Designing a minibinder for a recombinase domain

The target is a resolvase/invertase-type recombinase catalytic domain-containing protein from Chitinophagaceae.

Target sequence: MHRDQQLPDKKISMTDHIKRRAALLARCSSEANVCDQILKLKQAAAGNYHVDPDDIYGDQVGGGSAFSERAELSRLRANIENGSKQYDVVLATDPSRIARTPEGVQELVEWLEQKGVQLRFVQD

Starting binder: QKLTEEEQWEKFIPYYVKLFNAESVEEKLEIFKQFREAYEALLKKSSPEDRKEFKKMFEKIYKFFGRLLKREKKKKKKKKKKKK

The two are predicted to dock like this:
């Protein structure tokens, strides 16, 4: 009995090239909680979005931190503004990762929408 | 009972999440109804000063999602025209 009749390796689907691209946005005062948020976001993105390591934006800062203290949020906005990254969606676990008020969340959402980027929350 | 603006916001976060994640206009409208009911229940338990702040918060969120719903209706009309 010959073993040469094994099926070839599964071919990579061309649909993998049309997956939407996502940025993962996390913020917490604890490094462990930032890591937990990133894991949740990776799980939510798996199979639905393409995410590279440099598309992960995690700030280890408290909820009352000024935008100047949120280096990773600033990096995300700069990458979108200058066109070096083109995202279809930004994923966060909940609105408090963005701002302490609905005005702060609304500001980012409207800015993202003007850039053609959707914001979605993945908290259950 | 006196709540900070942040604590007021935290009470509405679950509805905000549901509104952002809803995929249809009909689903968003149902969640808006639930959000309104939660807001009205909160008002009954609040001091007059807190009611003023909750009303401001609710109106900001309501106005924002009304704009999103309006934009989604326009996108739906464009898709139907393109199919023709």
């Amino acid at each position: 009995m010959h073993r040469d009749q094994q099926l070839p390796d599964k071919k990579i689907s061309m649909t993998d090239h049309i997956k939407r691209r996502a940025a993962l946005l996390a913020r917490c005062s604890s490094e462990a909680n930032v890591c937990d948020q990133i894991l949740k976001l990776k799980q939510a993105a798996a199979g639905n979005y393409h995410v590279d390591p440099d598309d992960i934006y995690g700030d280890q800062v408290g909820g009352g931190s000024a935008f100047s203290e949120r280096a990773e949020l600033s990096r995300l906005r700069a990458n979108i503004e200058n066109g070096s990254k083109q995202y279809d969606v930004v994923l966060a676990t909940d609105p408090s990762r963005i701002a302490r008020t609905p005005e702060g969340v609304q500001e980012l959402v409207e800015w993202l929408e003007q850039k053609g980027v959707q914001l979605r929350f993945v908290q259950d | 009972q006196k709540l900070t603006e942040e604590e007021q916001w935290e009470k509405f976060i679950p509805y905000y999440v549901k509104l952002f994640n809803a995929e249809s206009v009909e689903e968003k409208l149902e969640i808006f109804k639930q959000f309104r009911e939660a807001y009205e229940a909160l008002l009954k338990k609040s001091s007059p000063e807190d009611r003023k702040e909750f009303k401001k918060m609710f109106e900001k969120i309501y106005k924002f999602f009304g704009r999103l719903l309006k934009r989604e209706k326009k996108k739906k009309k464009k898709k139907k025209k393109k199919k023709k």

Every verdict on binding comes from a predicted interface: structures and outcomes are computed, not measured.

In round 1, what does F20→W/F64→V do to the binder?

Prediction: The pair ranks about level with the starting sequence and is not kept. The larger W20 retains contact with target V109 and F121 and also reaches L119. The smaller V64 stays against target Q106 but trades V109 and E110 for P102. Both positions remain hydrophobic, which may be why the exchange is tolerated.

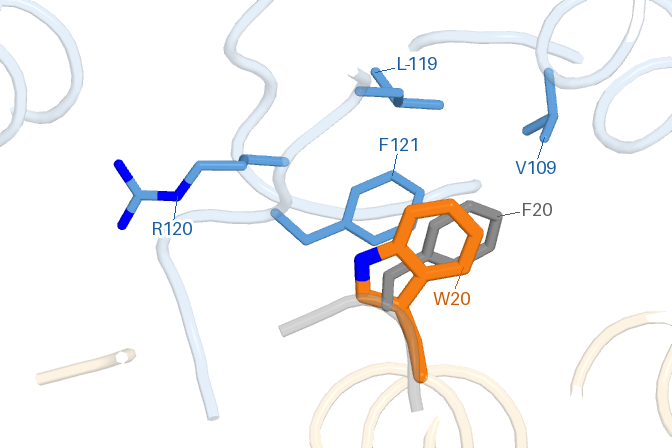
F20→W beside target V109, L119, R120 and F121, with the old side chain gray, the new one orange and target residues blue. In every panel, a dashed line is a polar contact in that particular model; the discussion ignores those that don't recur across predictions.

How does E23→L/I61→L fare in round 2?

Prediction: It ranks lower and is dropped. In the parent sequence, the best design so far, the binder's loop residue E23 grazes target R120, while I61 in helix 3 rests on target P102. The variant cannot be placed reliably on the target, so neither mutation can be singled out.

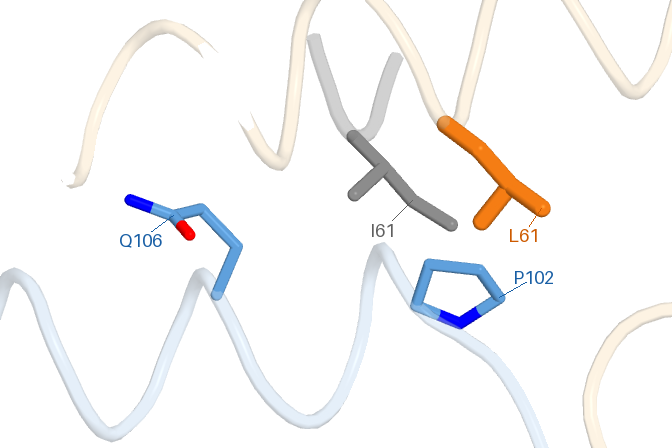
I61→L near target P102 and Q106.

Round 3 makes I31→A in helix 2. What follows?

Prediction: This mutation is expected to help, and it enters the parent sequence. Neither isoleucine nor alanine holds a lasting contact with the target, so contacts do not explain the gain. A smaller side chain might let the binder's helices settle differently.

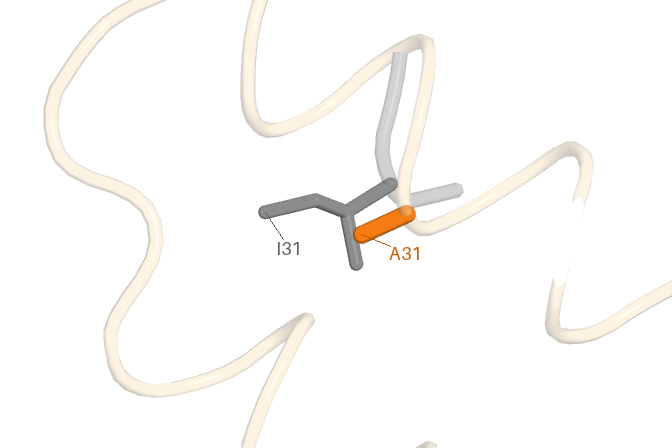
I31→A, with no target residue close enough to draw.

What comes of K60→Y/F64→H in round 4?

Prediction: The pair is predicted to be harmful and is left behind. Binder K60 forms a salt bridge with target E103, whereas Y60 only lies against P102 and E103. Binder H64 gives up target V109 and hydrogen-bonds to target Q106, as binder Y16 now does too. The new bonds apparently do not make up for the lost charge pair and hydrophobic contact.

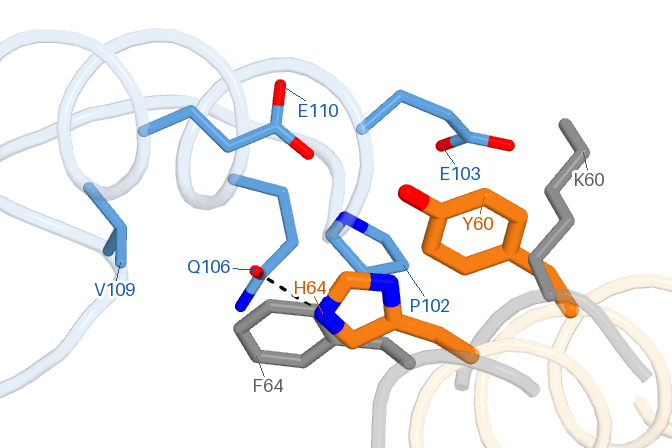
K60→Y/F64→H with target P102, E103, Q106, V109 and E110.

And K60→Y alone, in round 5?

Prediction: It also ranks lower than the parent sequence, so K60 stays. Tyrosine touches target P102, E103 and Q106 but has no positive charge to pair with E103. With the mutation isolated, the likely lesson is that the salt bridge is worth more here than a broader contact surface.

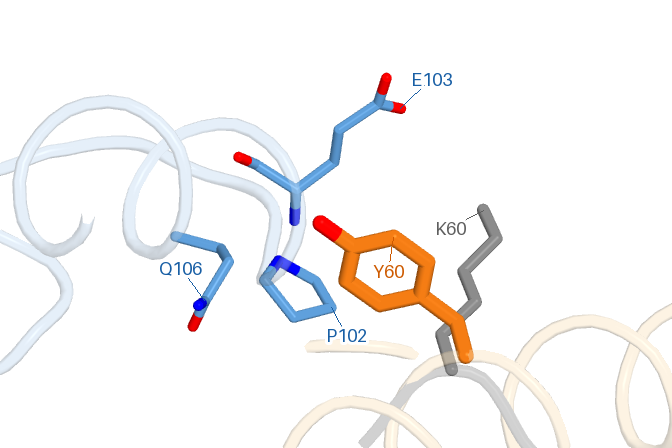
K60→Y facing target P102, E103 and Q106.

Round 6 tries W9→L/F20→E in helix 1. How does it compare?

Prediction: It is expected to hurt badly and is discarded. In the parent sequence, W9 spreads across target P95, R100, T101 and P102, and F20 covers target V109, L119 and F121. No dependable binding arrangement emerges for the variant. Shrinking the broad tryptophan or putting a charge on a hydrophobic patch could each be responsible.

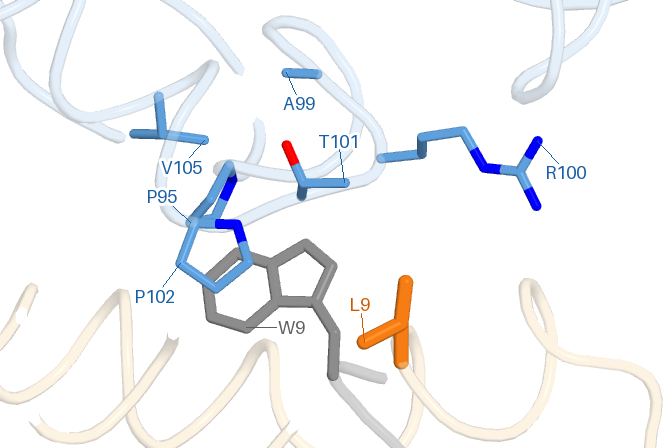
W9→L among target P95, R100, T101 and P102.

What is the effect of the charge reversal E23→R in round 7?

Prediction: It is predicted to be harmless but brings no gain, and E23 remains. The glutamate's salt bridge with target R120 gives way to two positive charges close together. That this costs so little suggests the loop's charge pair contributes little.

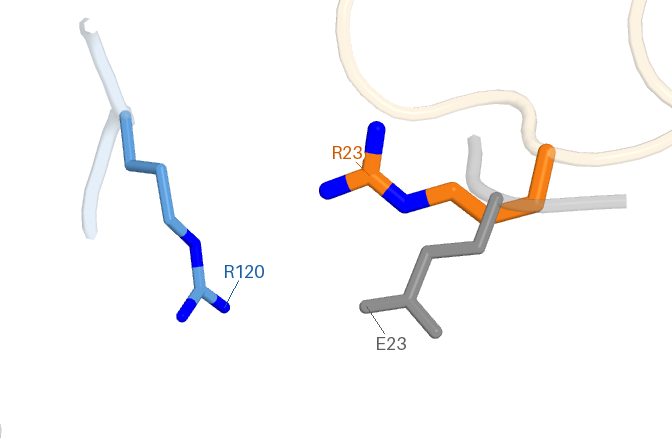
E23→R next to target R120.

Where does F20→V/R67→K land in round 8?

Prediction: It ranks higher, and both mutations are carried forward. Binder V20 keeps target L119 and F121 but lets go of V109, while K67 preserves the salt bridge to target E110. Binder N21 gains packing and a backbone hydrogen bond with target R120, though binder W9 loses target P95. A smaller hydrophobic residue may let helix 1 approach the target's strand, but the credit belongs to the pair.

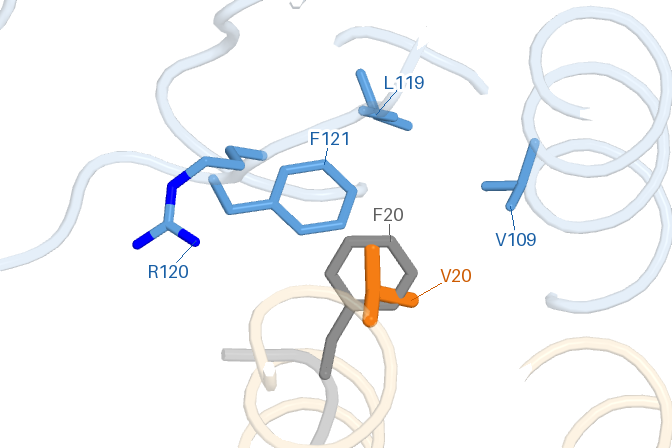
F20→V against target V109, L119, R120 and F121.

Round 9 introduces F64→L. What happens?

Prediction: The mutation is predicted to be helpful and joins the parent sequence. Phenylalanine lies on target Q106, V109 and E110; leucine sits on P102 and Q106, with a backbone hydrogen bond to Q106. Binder Y16 gains a hydrogen bond to that glutamine, binder L68 packs against it, and V20 reaches target V109, although K67 loses its bridge to target E110. The more compact side chain seems to let its neighbors close in.

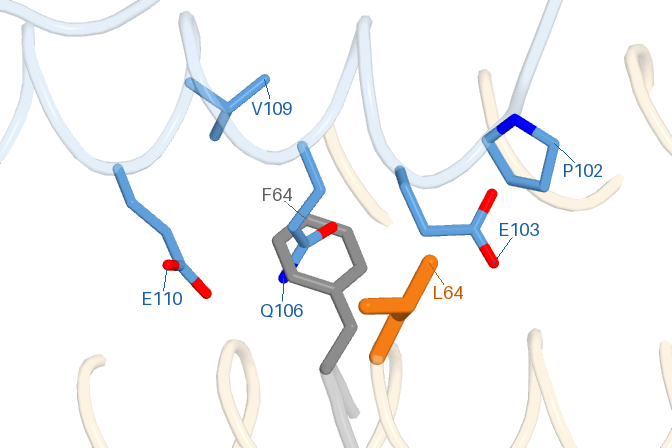
F64→L with target P102, Q106, V109 and E110.

What does round 10 show for I13→L/N21→F?

Prediction: The pair ranks far lower and is not adopted. In the parent sequence, I13 touches target P95, and N21 hydrogen-bonds to target R120 and the backbone of F121. The variant's placement is uncertain. Phenylalanine cannot supply asparagine's side-chain hydrogen bond, a plausible cause, though the changed shape at position 13 may also matter.

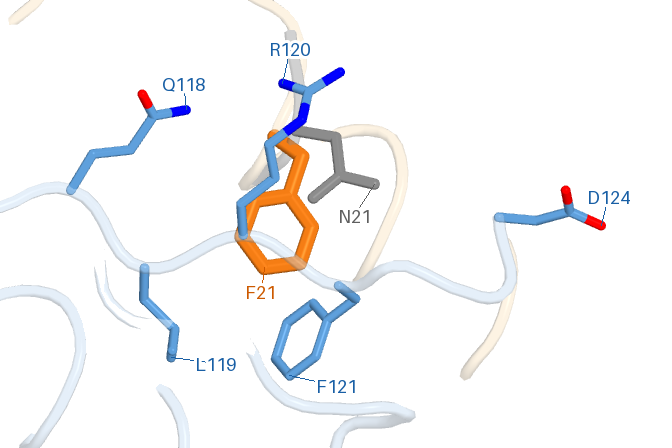
N21→F near target L119, R120 and F121, with the variant laid onto the parent sequence's pose.

How about K18→D/E23→Y in round 11?

Prediction: These are expected to hurt, and neither is kept. Binder D18 brushes target Q123, where lysine has no stable contact, and Y23 replaces the salt bridge to target R120 with packing on Q118 and R120. In helix 3, L64 loses target P102 and its backbone bond to Q106, and binder L68 also leaves Q106. That distant loosening may explain the drop.

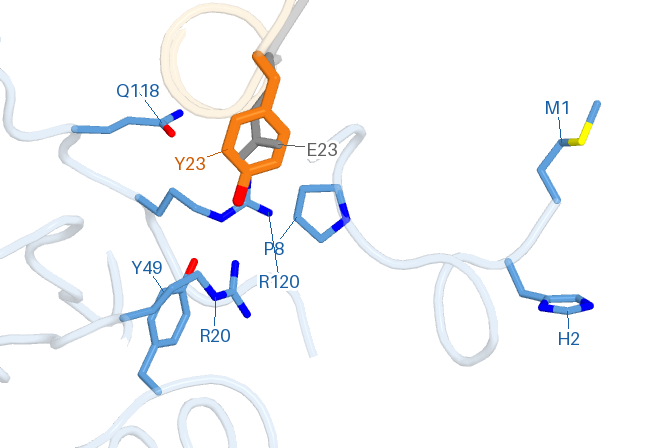
E23→Y near target R20, Y49, Q118 and R120.

Round 12 makes L64→Q. How does the design respond?

Prediction: The mutation is predicted to be very harmful, so leucine stays. Q64 rests on target E110 instead of P102 and Q106. Binder E6, V20 and L68 also lose their packing on target R100, V109 and Q106, respectively. A polar amide seems a poor substitute for a hydrophobic side chain against the proline ring, with effects across the interface.

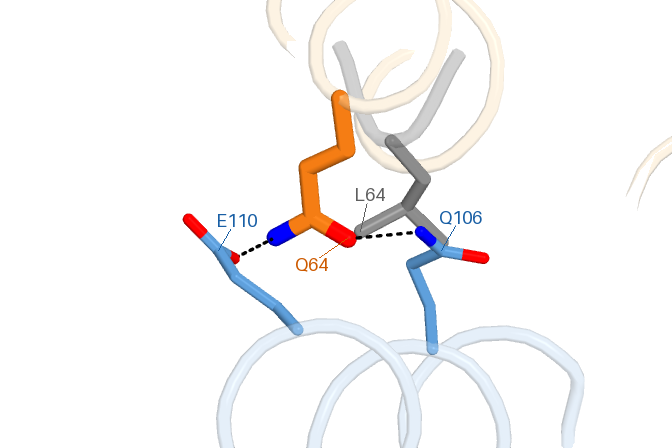
L64→Q with target Q106 and E110, the old binder laid onto the new pose.

What results from Y16→K/K84→S in round 13?

Prediction: The variant ranks much lower and is set aside. Binder Y16 ordinarily leans on target V105 and hydrogen-bonds to Q106, while the binder's last residue, K84, has no regular partner. The variant yields no trustworthy complex. Losing tyrosine's ring and hydroxyl is the likelier cause, though it is not tested alone.

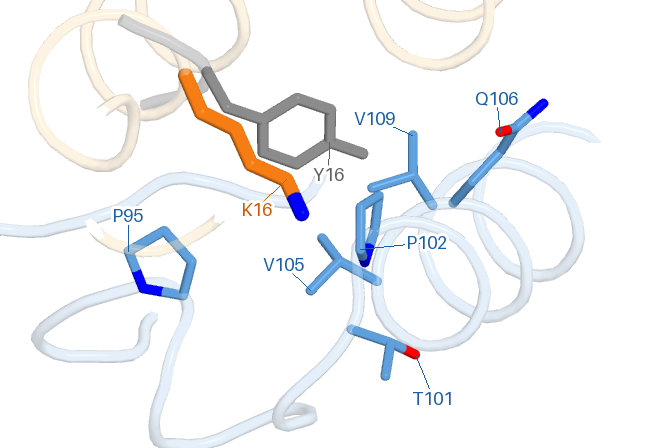
Y16→K among target P95, V105, Q106 and V109.

In round 14, how does E23→D/L64→I rank?

Prediction: It ranks about the same, leaving the parent sequence unchanged. D23 keeps the bridge to target R120 and adds a hydrogen bond to Q118; I64 still covers target P102 and Q106, without the backbone bond. Binder Y16 packs more widely, while V20, N21 and L68 each give up some packing. These conservative swaps appear to balance out.

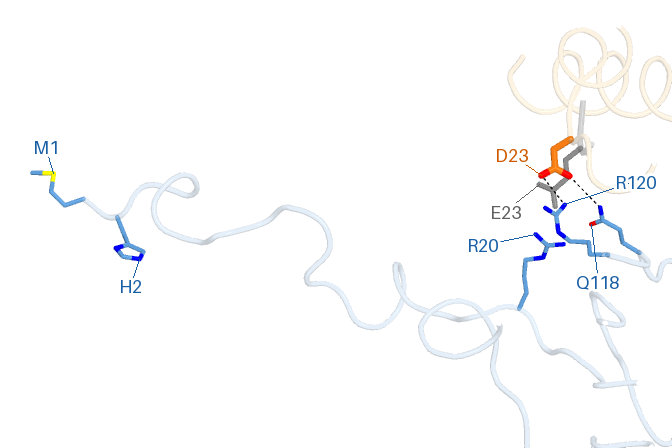
E23→D beside target R20, Q118 and R120.

Round 15 brings V17→S/L19→F in helix 1. What is the verdict?

Prediction: The pair is expected to help and becomes part of the parent sequence. S17 touches target P95 and F121 just as valine does, and position 19 makes no sustained target contact either way. The gains appear elsewhere: binder Y16 adds packing on target P95 and a hydrogen bond to the backbone of Q106, and binder L68 reaches target V109. The effect looks indirect and could come from either mutation.

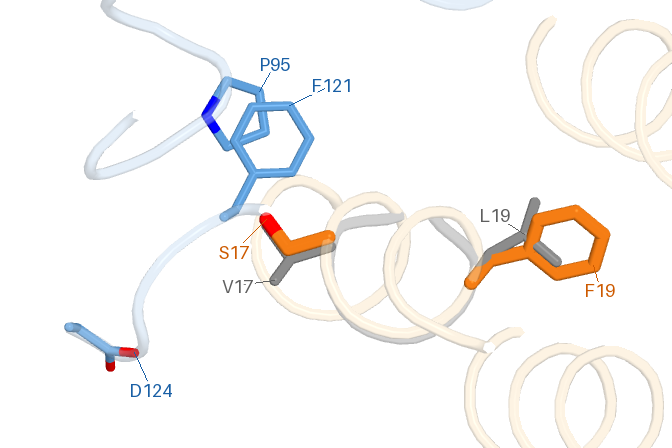
V17→S/L19→F with target P95, F121 and D124.

What does N21→K/E23→P do in round 16?

Prediction: It is predicted to be strongly harmful and is rejected. In the parent sequence, N21 bonds to target R120 and F121, and E23 pairs with R120; the variant has no well-defined position on the target. Lysine may fail to reproduce asparagine's short hydrogen-bonding reach, or proline may distort the loop.

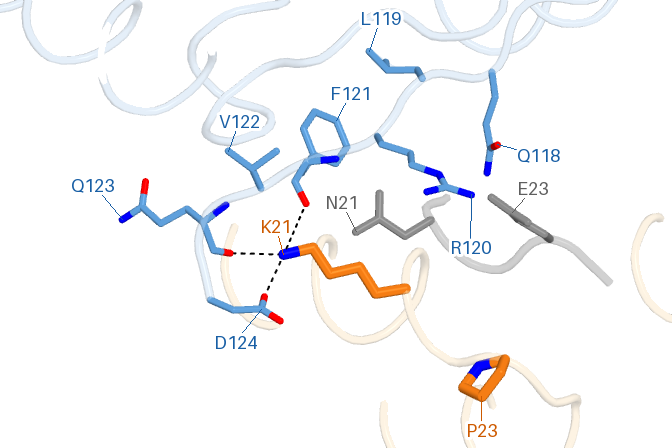
N21→K/E23→P along target Q118, L119, R120 and F121.

Round 17 tests E40→L in helix 2. With what result?

Prediction: It ranks far lower, so E40 is retained. Neither side chain consistently touches the target. Binder Y16 loses its bond to the backbone of target Q106, V20 and N21 lose packing, and binder E5 nears the like-charged target E103, although binder W9 and I13 gain contacts. The cause is unclear, but may be a shift within the binder's fold.

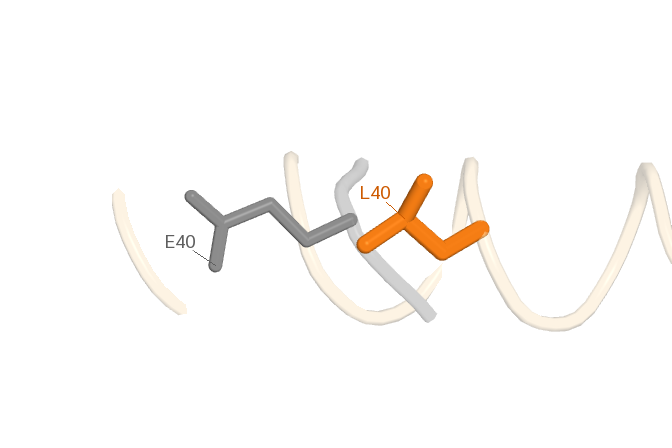
E40→L, with no target residue near enough to show.

How does round 18 turn out with E6→Y/K75→Y?

Prediction: The pair is predicted to be harmless, without earning a place in the parent sequence. Y6 stays against target R100 without the salt bridge, and Y75 loses lysine's faint touch on target E113. Binder W9 gains target R100, while L68 loses target V109 and R71 its bridge to target E110. Those salt bridges appear dispensable in this setting.

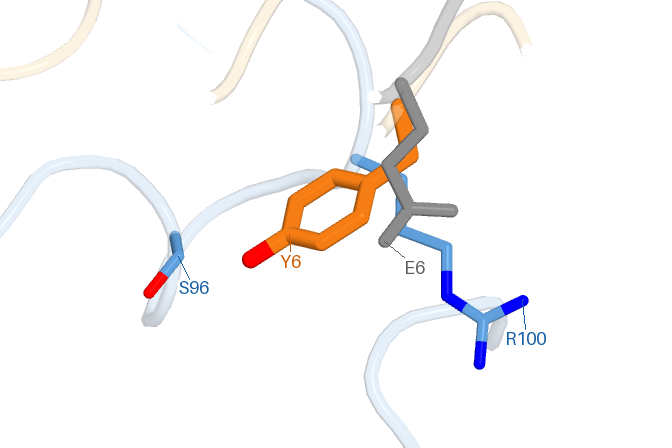
E6→Y near target S96 and R100.

What about K67→L in round 19?

Prediction: It is expected to hurt greatly, and K67 stays. The lysine only skims target Q106 and E110, and leucine makes no lasting contact. Binder L68 loses target V109, and binder E5 approaches target E103. A positive charge near the acidic E110 may be useful, but these modest changes do not fully explain so large a drop.

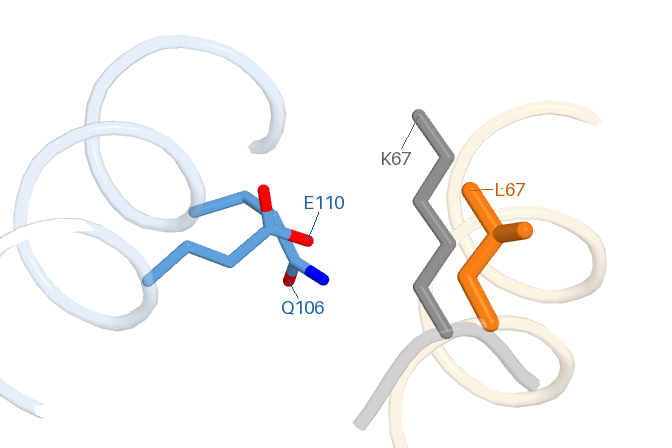
K67→L beside target Q106 and E110.

Which design ranks highest overall?

The round 15 design, carrying V17→S/L19→F/F20→V/I31→A/F64→L/R67→K, ranks far above the start, and its interface is predicted with confidence.

Final binder: QKLTEEEQWEKFIPYYSKFVNAESVEEKLEAFKQFREAYEALLKKSSPEDRKEFKKMFEKIYKLFGKLLKREKKKKKKKKKKKK

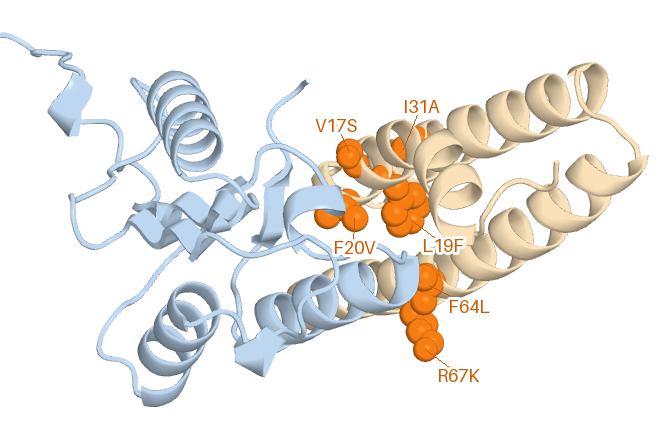
The whole final complex, with the target pale blue, the binder pale orange and side chains that differ from the start as orange spheres.

What does this target want from a binder?

The predictions favor two helices covering the hydrophobic surface formed by target P95, P102, V105, V109 and F121. On binder helix 1, that means aromatic W9 and Y16, hydrophobic I13, a small nonpolar residue at 20, and N21 hydrogen-bonding to the target's strand, although the evidence for these comes from paired mutations. On binder helix 3, single mutations support a compact hydrophobic residue such as leucine at 64, lysine at 60 opposite target E103, and a positive side chain at 67 near target E110. Binder Y16, L64 and L68 together enclose target Q106.

The salt bridges from binder positions 6 and 23 look negotiable. The predictions disfavor tyrosine at 60, glutamine at 64 and leucine at 67, as well as the pairs that replace W9, Y16 or N21 or put a charge at 20. Positions away from the target count too: in helix 2, they favor alanine over isoleucine at 31 and glutamate over leucine at 40.